User: The target is TsaE, a tRNA threonylcarbamoyladenosine biosynthesis protein from an Acidobacteriota bacterium, and the binder is an 80-residue minibinder.

Target sequence: MARGGDPPARRSAPEGGPGVSEIERTRGERETAACGLRLGRRLPPGALVALSGPLGAGKTVFVRGLAAACGIPEEAITSPSFVLAVEHPEGRPPLLHVDLYRLAPGAAIDDLGIEEAMEEGMLVAVEWGERLPDHLLEAAVRVSLEPAGPDERIVRIEGGALTPAGSSGLRG

Starting binder: MKFYMIKFKLNGKKFILLVIKDDDESIEELVDKYVKNDFPDVEIKEVNELNLSEEEKEWLKEFGEGYEEKVIEQIRKQAR

Co-folded model of the target and the binder:
């Protein structure tokens, strides 16, 4: 991360563009999922969300929030750690949930169908997203989750073409 | 050893697995072992060999003993 230490996003809450960074502190799984829901409502069709953070940081909880924005019940989302990808066609948009935990960074992932799903307008959520090829990672909305206490997380959201809160995107 | 991606549909959900094939196994035996034996109603969509770098192969060997059983249990959990 060679980006400078720009101030927190408070007074530079301009929408979209390079260098946009949003930081939230969450307490407990419900707040982390709510963060995912709010992001999901802002995403354009075919968005790619790359989630990073240590094991147990709440990546799957965040994906439940994203899925809720698609109208998918949260209980339908479980970690796919031994299964590389699961498609949820019932979503609006449909959701492709990918977990790269078992693949080396930069692995050839063409067979997972990520780019095809994006072209079809699906929401694609990738856990361990820092392992994506650079061209996909650069296009992604990048979400990192870091522990900040027993049930607290710091959620950082960067990149991608985000719409401002309250603007059209994914609509419930 | 060779690596394969199995794409299949079970109970309305699409799955993508990464699996290891032994040299003396057929593709049919591989698919039976990981999917069809435990999920006879499955619809197999694709089975593709992967060309992995040596670094990627080295990473995957850490799946170790019991990998097959863990994969099958995960599918069962995800498919209801």
């Amino acid at each position: 991360m060679a980006r400078g230490g720009d101030p927190p996003a408070r007074r530079s809450a301009p929408e979209g563009g390079p260098g946009v960074s949003e930081i939230e502190r969450t307490r407990g799984e419900r707040e982390t999922a709510a963060c995912g829901l709010r992001l999901g409502r802002r995403l354009p069709p075919g968005a790619l969300v790359a989630l990073s953070g240590p094991l147990g940081a709440g990546k799957t909880v965040f994906v439940r929030g994203l899925a809720a924005a698609c109208g998918i019940p949260e209980e339908a989302i479980t970690s796919p750690s031994f299964v590389l990808a699961v498609e949820h066609p019932e979503g609006r948009p449909p959701l492709l949930h990918v977990d790269l935990y078992r693949l080396a960074p930069g692995a050839a992932i063409d067979d997972l169908g990520i780019e095809e799903a994006m072209e079809e307008g699906m929401l694609v959520a990738v856990e361990w997203g820092e392992r994506l090829p650079d061209h996909l990672l650069e296009a992604a909305v990048r979400v990192s989750l870091e522990p900040a206490g027993p049930d607290e997380r710091i959620v950082r959201i960067e990149g991608g073409a985000l719409t401002p809160a309250g603007s059209s995107g994914l609509r419930g | 050893m060779k690596f394969y991606m199995i794409k299949f549909k079970l109970n309305g959900k699409k799955f993508i697995l990464l699996v290891i094939k032994d040299d003396d196994e057929s593709i049919e035996e591989l698919v039976d072992k990981y999917v069809k034996n435990d999920f006879p109603d499955v619809e197999i969509k694709e089975v593709n060999e992967l060309n992995l770098s040596e670094e990627e192969k080295e990473w995957l060997k850490e799946f170790g003993e019991g990998y097959e059983e863990k994969v099958i249990e995960q599918i069962r959990k995800q498919a209801r």

What does the site look like?

Expert: It centers on the target's L84 to H88 strand, the preceding loop with F82 and V83, and a stretch from Y101 to L112. The binder's second strand pairs with the target strand, with helices on either side. Every structure here, and every gain, loss or neutral result, is a computational estimate rather than a measurement. Each mutant is compared with the template, the best design so far.

User: What does F15M+I16V do in the binder's second strand?

Expert: The mutant ranks higher and becomes the template. M15 keeps phenylalanine's contact with target V83 but leaves V86. V16, like isoleucine, touches target A85 and L112 and forms backbone hydrogen bonds with L84 and A85. Slimmer hydrophobic side chains may let the strands settle together, though neither substitution can be credited alone.

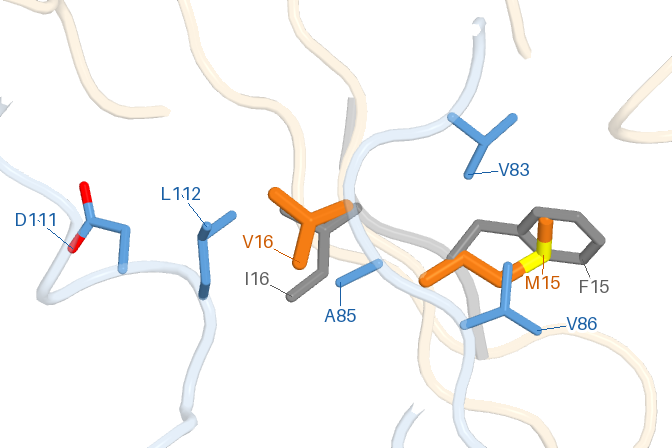
F15M+I16V near target V83, A85, V86 and L112, with old side chains gray, new ones orange and target residues blue. The close-ups each come from a single predicted structure, whose polar contacts are dashed; the description keeps to bonds found in a majority of the models.

User: And W59Y+Q78L, in the second and third helices?

Expert: It ranks about the same, so the template stays. Tyrosine keeps tryptophan's contacts with target L103 and A104, loses P105 and R131, and adds R102 and a hydrogen bond to the Y101 backbone. L78 gives up a hydrogen bond to target T78 but touches V83 as well as V86. These exchanges may balance out.

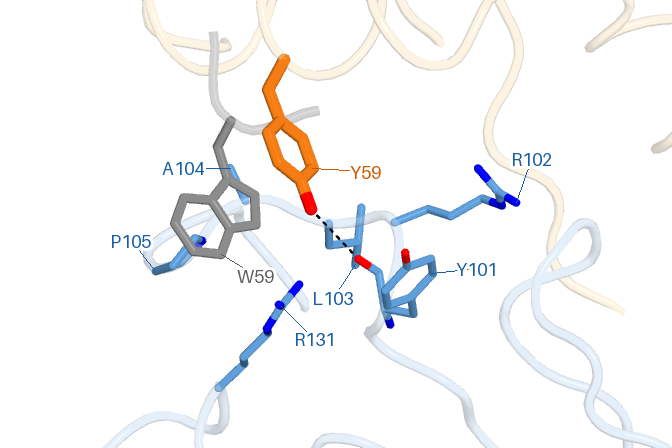
W59Y beside target Y101, R102, L103, A104, P105 and R131.

User: What about W59E+L60V, where the second helix runs into a loop?

Expert: Predicted affinity is essentially unchanged. Glutamate loses the tryptophan's contacts, while position 60 only grazes target R102 with either side chain. Binder K7 gains a salt bridge to target D111, which might compensate, but W59 seems less essential than its broad contact suggests.

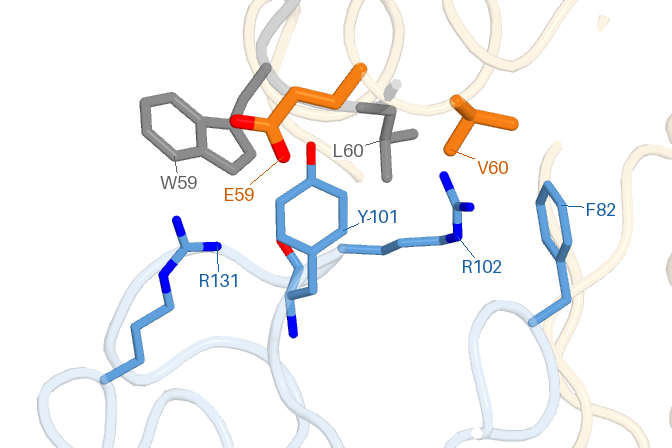
W59E+L60V near target Y101, R102 and R131, with the old binder laid onto the new pose.

User: How does Q74E fare in the third helix?

Expert: Predicted affinity rises, and this mutant becomes the template. Glutamine hydrogen-bonds to the backbone of target S79, F82 and V83. Glutamate keeps the F82 and V83 bonds and shifts its side-chain contact from P80 toward S81 and V83. A carboxylate is a good acceptor for backbone NH groups, so it may hold this loop better. Binder L17 and F63 also reach target F82, and L18 gains a backbone hydrogen bond with it.

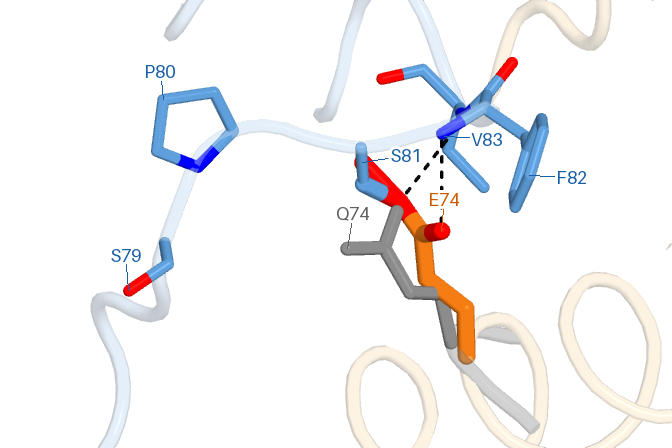
Q74E beside the target loop from S79 to V83.

User: What happens with S53T?

Expert: The ranking hardly moves, and the template stays. Neither serine nor threonine at this binder loop position makes lasting contact with the target, so the extra methyl group probably has little to act on.

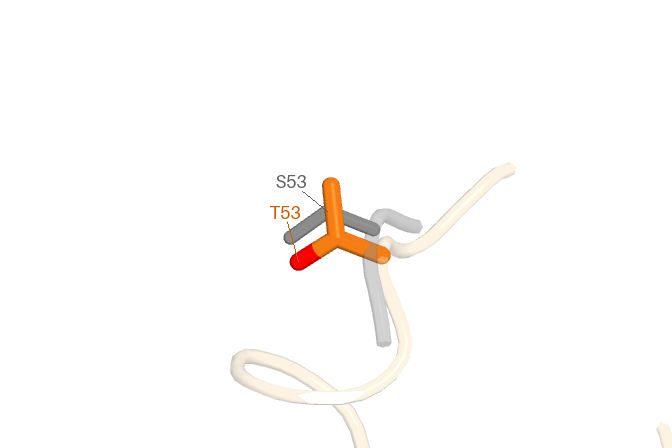
S53T, with no target residue close enough to be drawn.

User: And K13R+L18P, both in the second strand?

Expert: This is a poorer predicted binder. Where lysine only skims the target, R13 forms a salt bridge with E90 and hydrogen bonds to H88 and the E87 backbone. P18 still touches target L84 but loses R102 and the backbone bond with F82. Proline has no backbone NH and suits strands poorly, which may outweigh the arginine's gains.

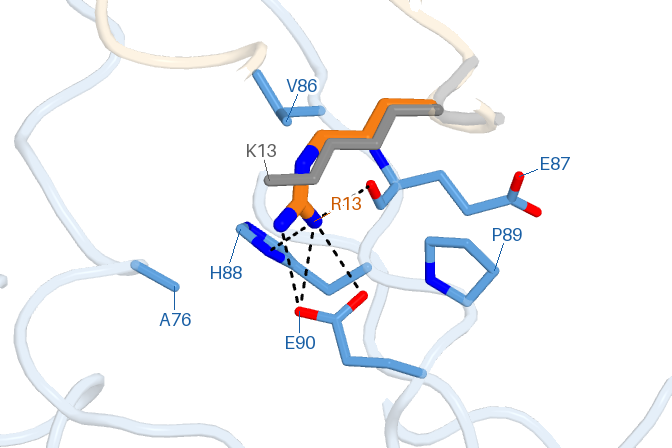
K13R near target E87, H88, P89 and E90.

User: What about L18P+E46S?

Expert: It ranks lower. Serine in the binder's third strand removes a negative charge close to target D111, which should be welcome. However, P18 again loses target R102 and the F82 backbone bond, and any electrostatic relief is apparently too small to make up for the proline.

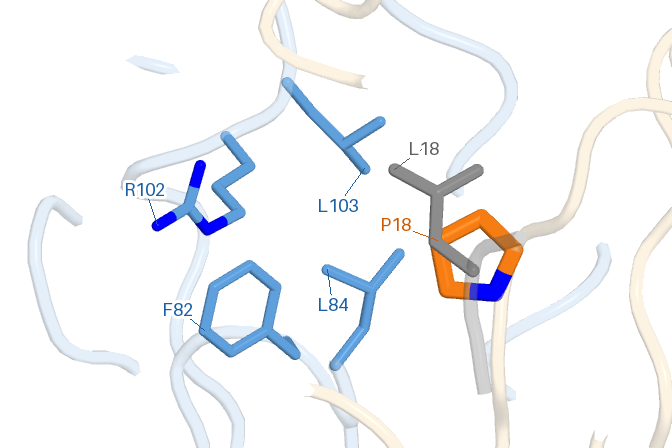
L18P among target F82, L84, R102 and L103.

User: How does K13R+K70G do?

Expert: Predicted affinity falls. R13 again forms a salt bridge with target E90. Position 70, in the third helix, only brushes target F82 before and after, yet binder L17 and L18 lose their links to F82. Glycine may loosen the helix, though this pair cannot separate the two effects.

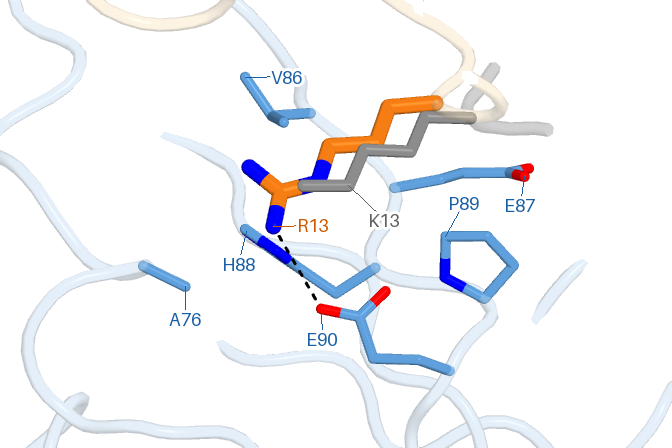
K13R beside target V86, E87, H88 and E90.

User: What does E74A do?

Expert: The mutant is expected to be a weaker binder. Alanine still touches target F82 but loses S81, V83 and glutamate's hydrogen bonds to the loop backbone. Binder L17 and L18 also let go of F82. This supports the idea that a longer, hydrogen-bond-accepting side chain anchors the loop.

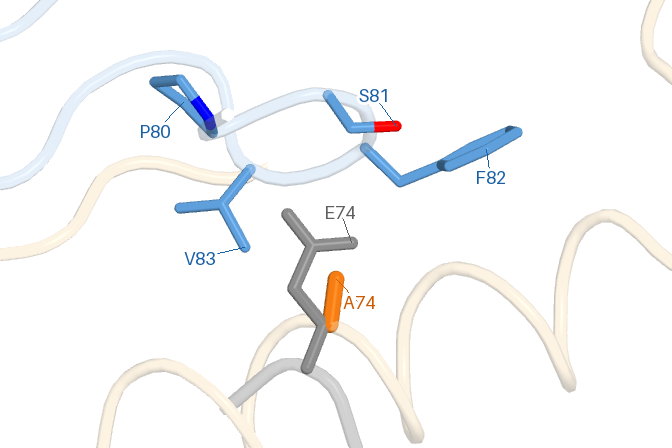
E74A beside target P80, S81, F82 and V83.

User: And L18P by itself?

Expert: It ranks lower. Proline keeps leucine's contact with target L84 but loses R102 and the backbone bond with F82. This substitution is enough to lower the ranking, so the earlier pairs containing it say little against K13R or E46S.

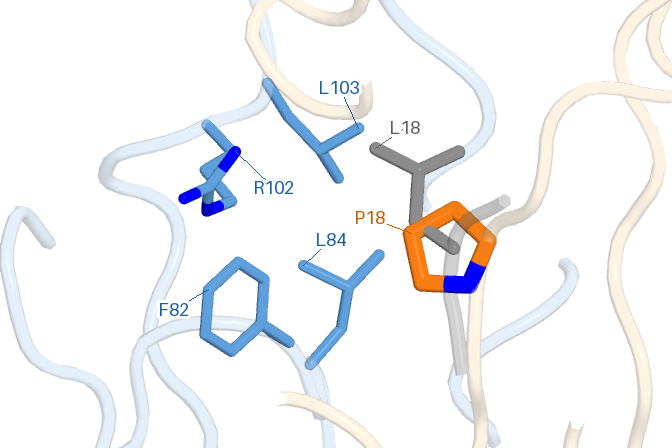
L18P next to target F82, L84 and R102.

User: What comes of V16T+K61E?

Expert: Predicted affinity falls. T16 preserves the strand pairing and the contact with target L112, but loses side-chain contact with A85 and puts a hydroxyl in a hydrophobic spot. In the loop after the second helix, lysine lies against target Y101 and R102, whereas glutamate makes no lasting contact. Either change could be responsible.

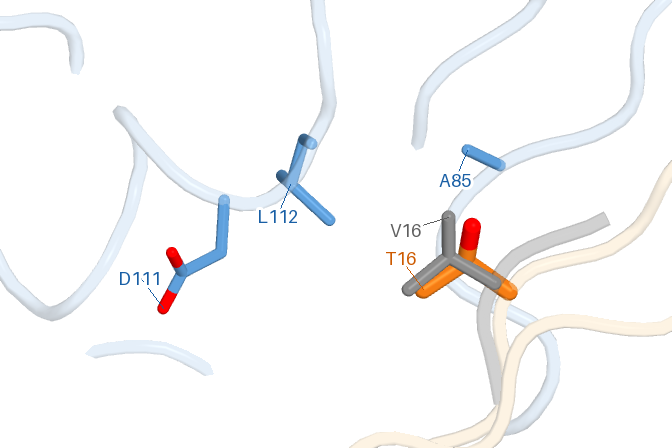
V16T near target A85, D111 and L112.

User: What about L50N+K61W, both in binder loops?

Expert: It is a far poorer predicted binder. L50 grazes target L103 and A108, while N50 grazes A104 instead. W61 loses lysine's contacts with target Y101 and R102, and binder L17 and L18 lose their hold on F82. A polar replacement for leucine or a bulky ring may disturb these loops, but the cause is not isolated.

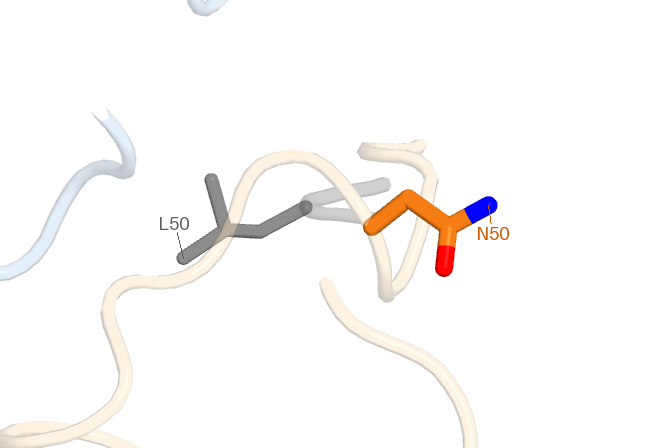
L50N, with the old binder laid onto the new pose and no target residue close enough to be drawn.

User: How does K70G do alone?

Expert: It ranks lower, so K13R is not needed to explain the earlier drop. The faint contact with target F82 persists, but binder L17 and L18 again lose F82, and L60 loses R102. The cost is plausibly indirect, since glycine tends to destabilize helices and this one carries E74.

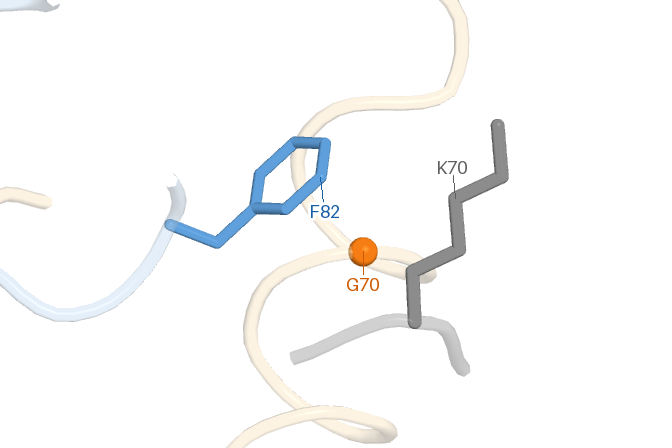
K70G near target F82.

User: And I75R, in the same helix?

Expert: Predicted affinity falls sharply. Both side chains only brush target V83, so direct contact does not explain it. Binder M15 loses V83, and L17 and L18 lose F82. A long, charged residue may upset hydrophobic packing between the binder's helix and its pairing strand.

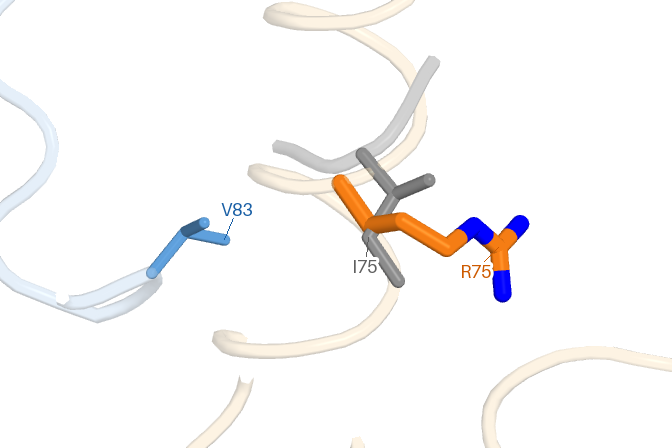
I75R near target V83.

User: What does L50V+I75L do?

Expert: It is expected to be a weaker binder. V50 loses leucine's slight contact with target L103 and A108. L75 still grazes target V83, but binder M15 no longer reaches it. Both substitutions remain hydrophobic, so shape probably matters at one position or both.

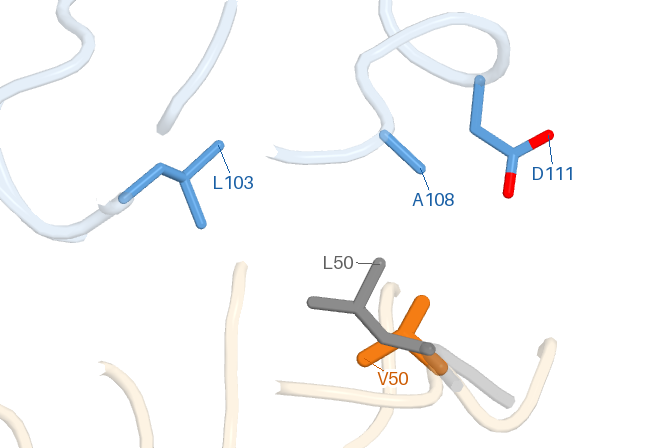
L50V near target L103, A108 and D111.

User: What about L17V+L18P?

Expert: It ranks far lower. The shorter V17 keeps target V83 but loses F82, while P18 loses R102 and the F82 backbone bond. Binder M15 also leaves target V83, and E74 leaves S81. The drop exceeds that of L18P alone, suggesting that leucine's reach at 17 matters, at least beside a proline.

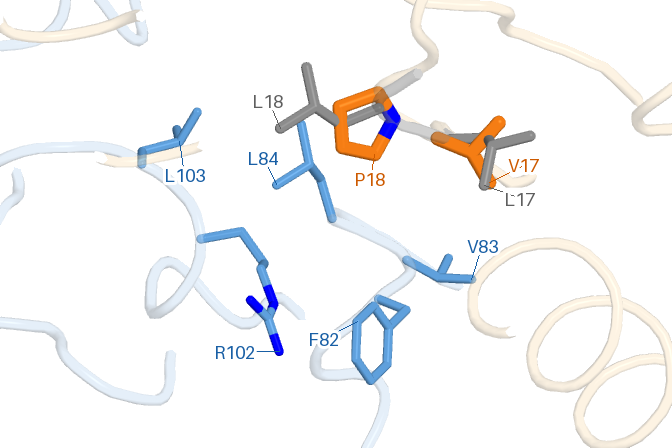
L17V+L18P among target F82, V83, L84 and R102.

User: And I20P, further along that strand?

Expert: Predicted affinity stays about level, so the template is kept. Neither side chain has lasting contact with the target, which may explain why proline is tolerated here. Binder L17, L18 and F63 nevertheless lose their links to target F82, so losing those links cannot by itself account for the drops in other mutants.

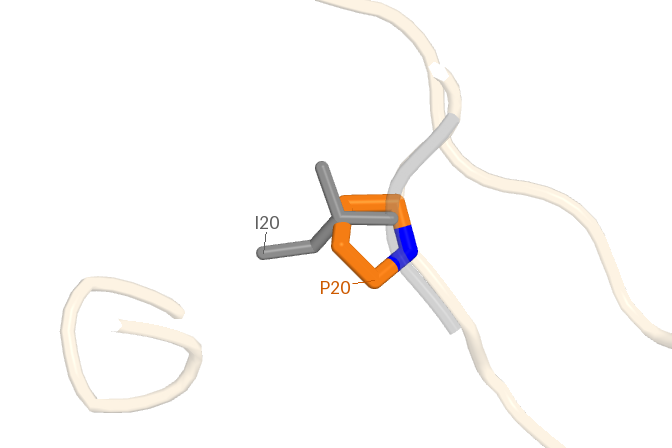
I20P, with no target residue close enough to be drawn.

User: How does G12L+Q78N fare?

Expert: It is expected to be a much weaker binder. In the loop before the second strand, glycine skims target E87 and P89, and leucine only P89. The shorter N78 keeps target V86 but loses the hydrogen bond to target T78. That bond also disappears in W59Y+Q78L without a net cost, so suspicion falls partly on replacing a glycine that may help the loop turn, though neither substitution is isolated.

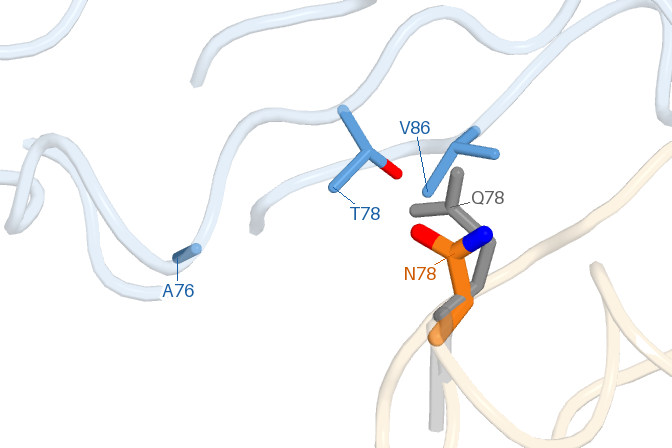
Q78N near target A76, T78 and V86.

User: Which design comes out best overall?

Expert: The one carrying F15M+I16V+Q74E, which ranks far higher than the start and has a confidently predicted interface.

Its sequence is: MKFYMIKFKLNGKKMVLLVIKDDDESIEELVDKYVKNDFPDVEIKEVNELNLSEEEKEWLKEFGEGYEEKVIEEIRKQAR

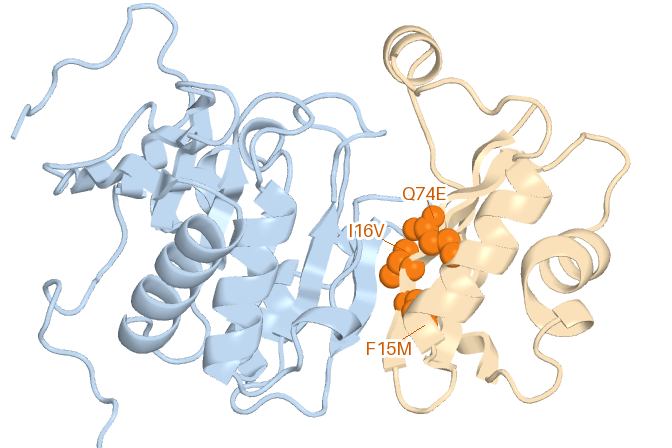
The final complex, with the target pale blue, the binder pale orange and the side chains that differ from the start as orange spheres.

User: So what does this target want from a binder?

Expert: The predictions favor a binder strand, K14 to L18, whose backbone pairs with target E87, A85, L84 and F82. Its side chains are best kept hydrophobic: methionine at 15 against target V83, valine at 16 against A85 and L112, leucine at 17 against F82 and V83, and leucine at 18 against L84 and R102.

They also favor an intact helix beside the target's F82 loop, with binder Y67 and V71 against the ring and a hydrogen-bond acceptor at 74, where glutamate outranks both glutamine and alanine. Binder positions 20, 53, 59 and 60 appear more forgiving.

The predictions argue against proline at binder position 18, glycine at 70, alanine at 74 and arginine at 75. On evidence from paired substitutions only, they also favor keeping binder G12, L50 and K61, and avoiding threonine at 16 and asparagine at 78.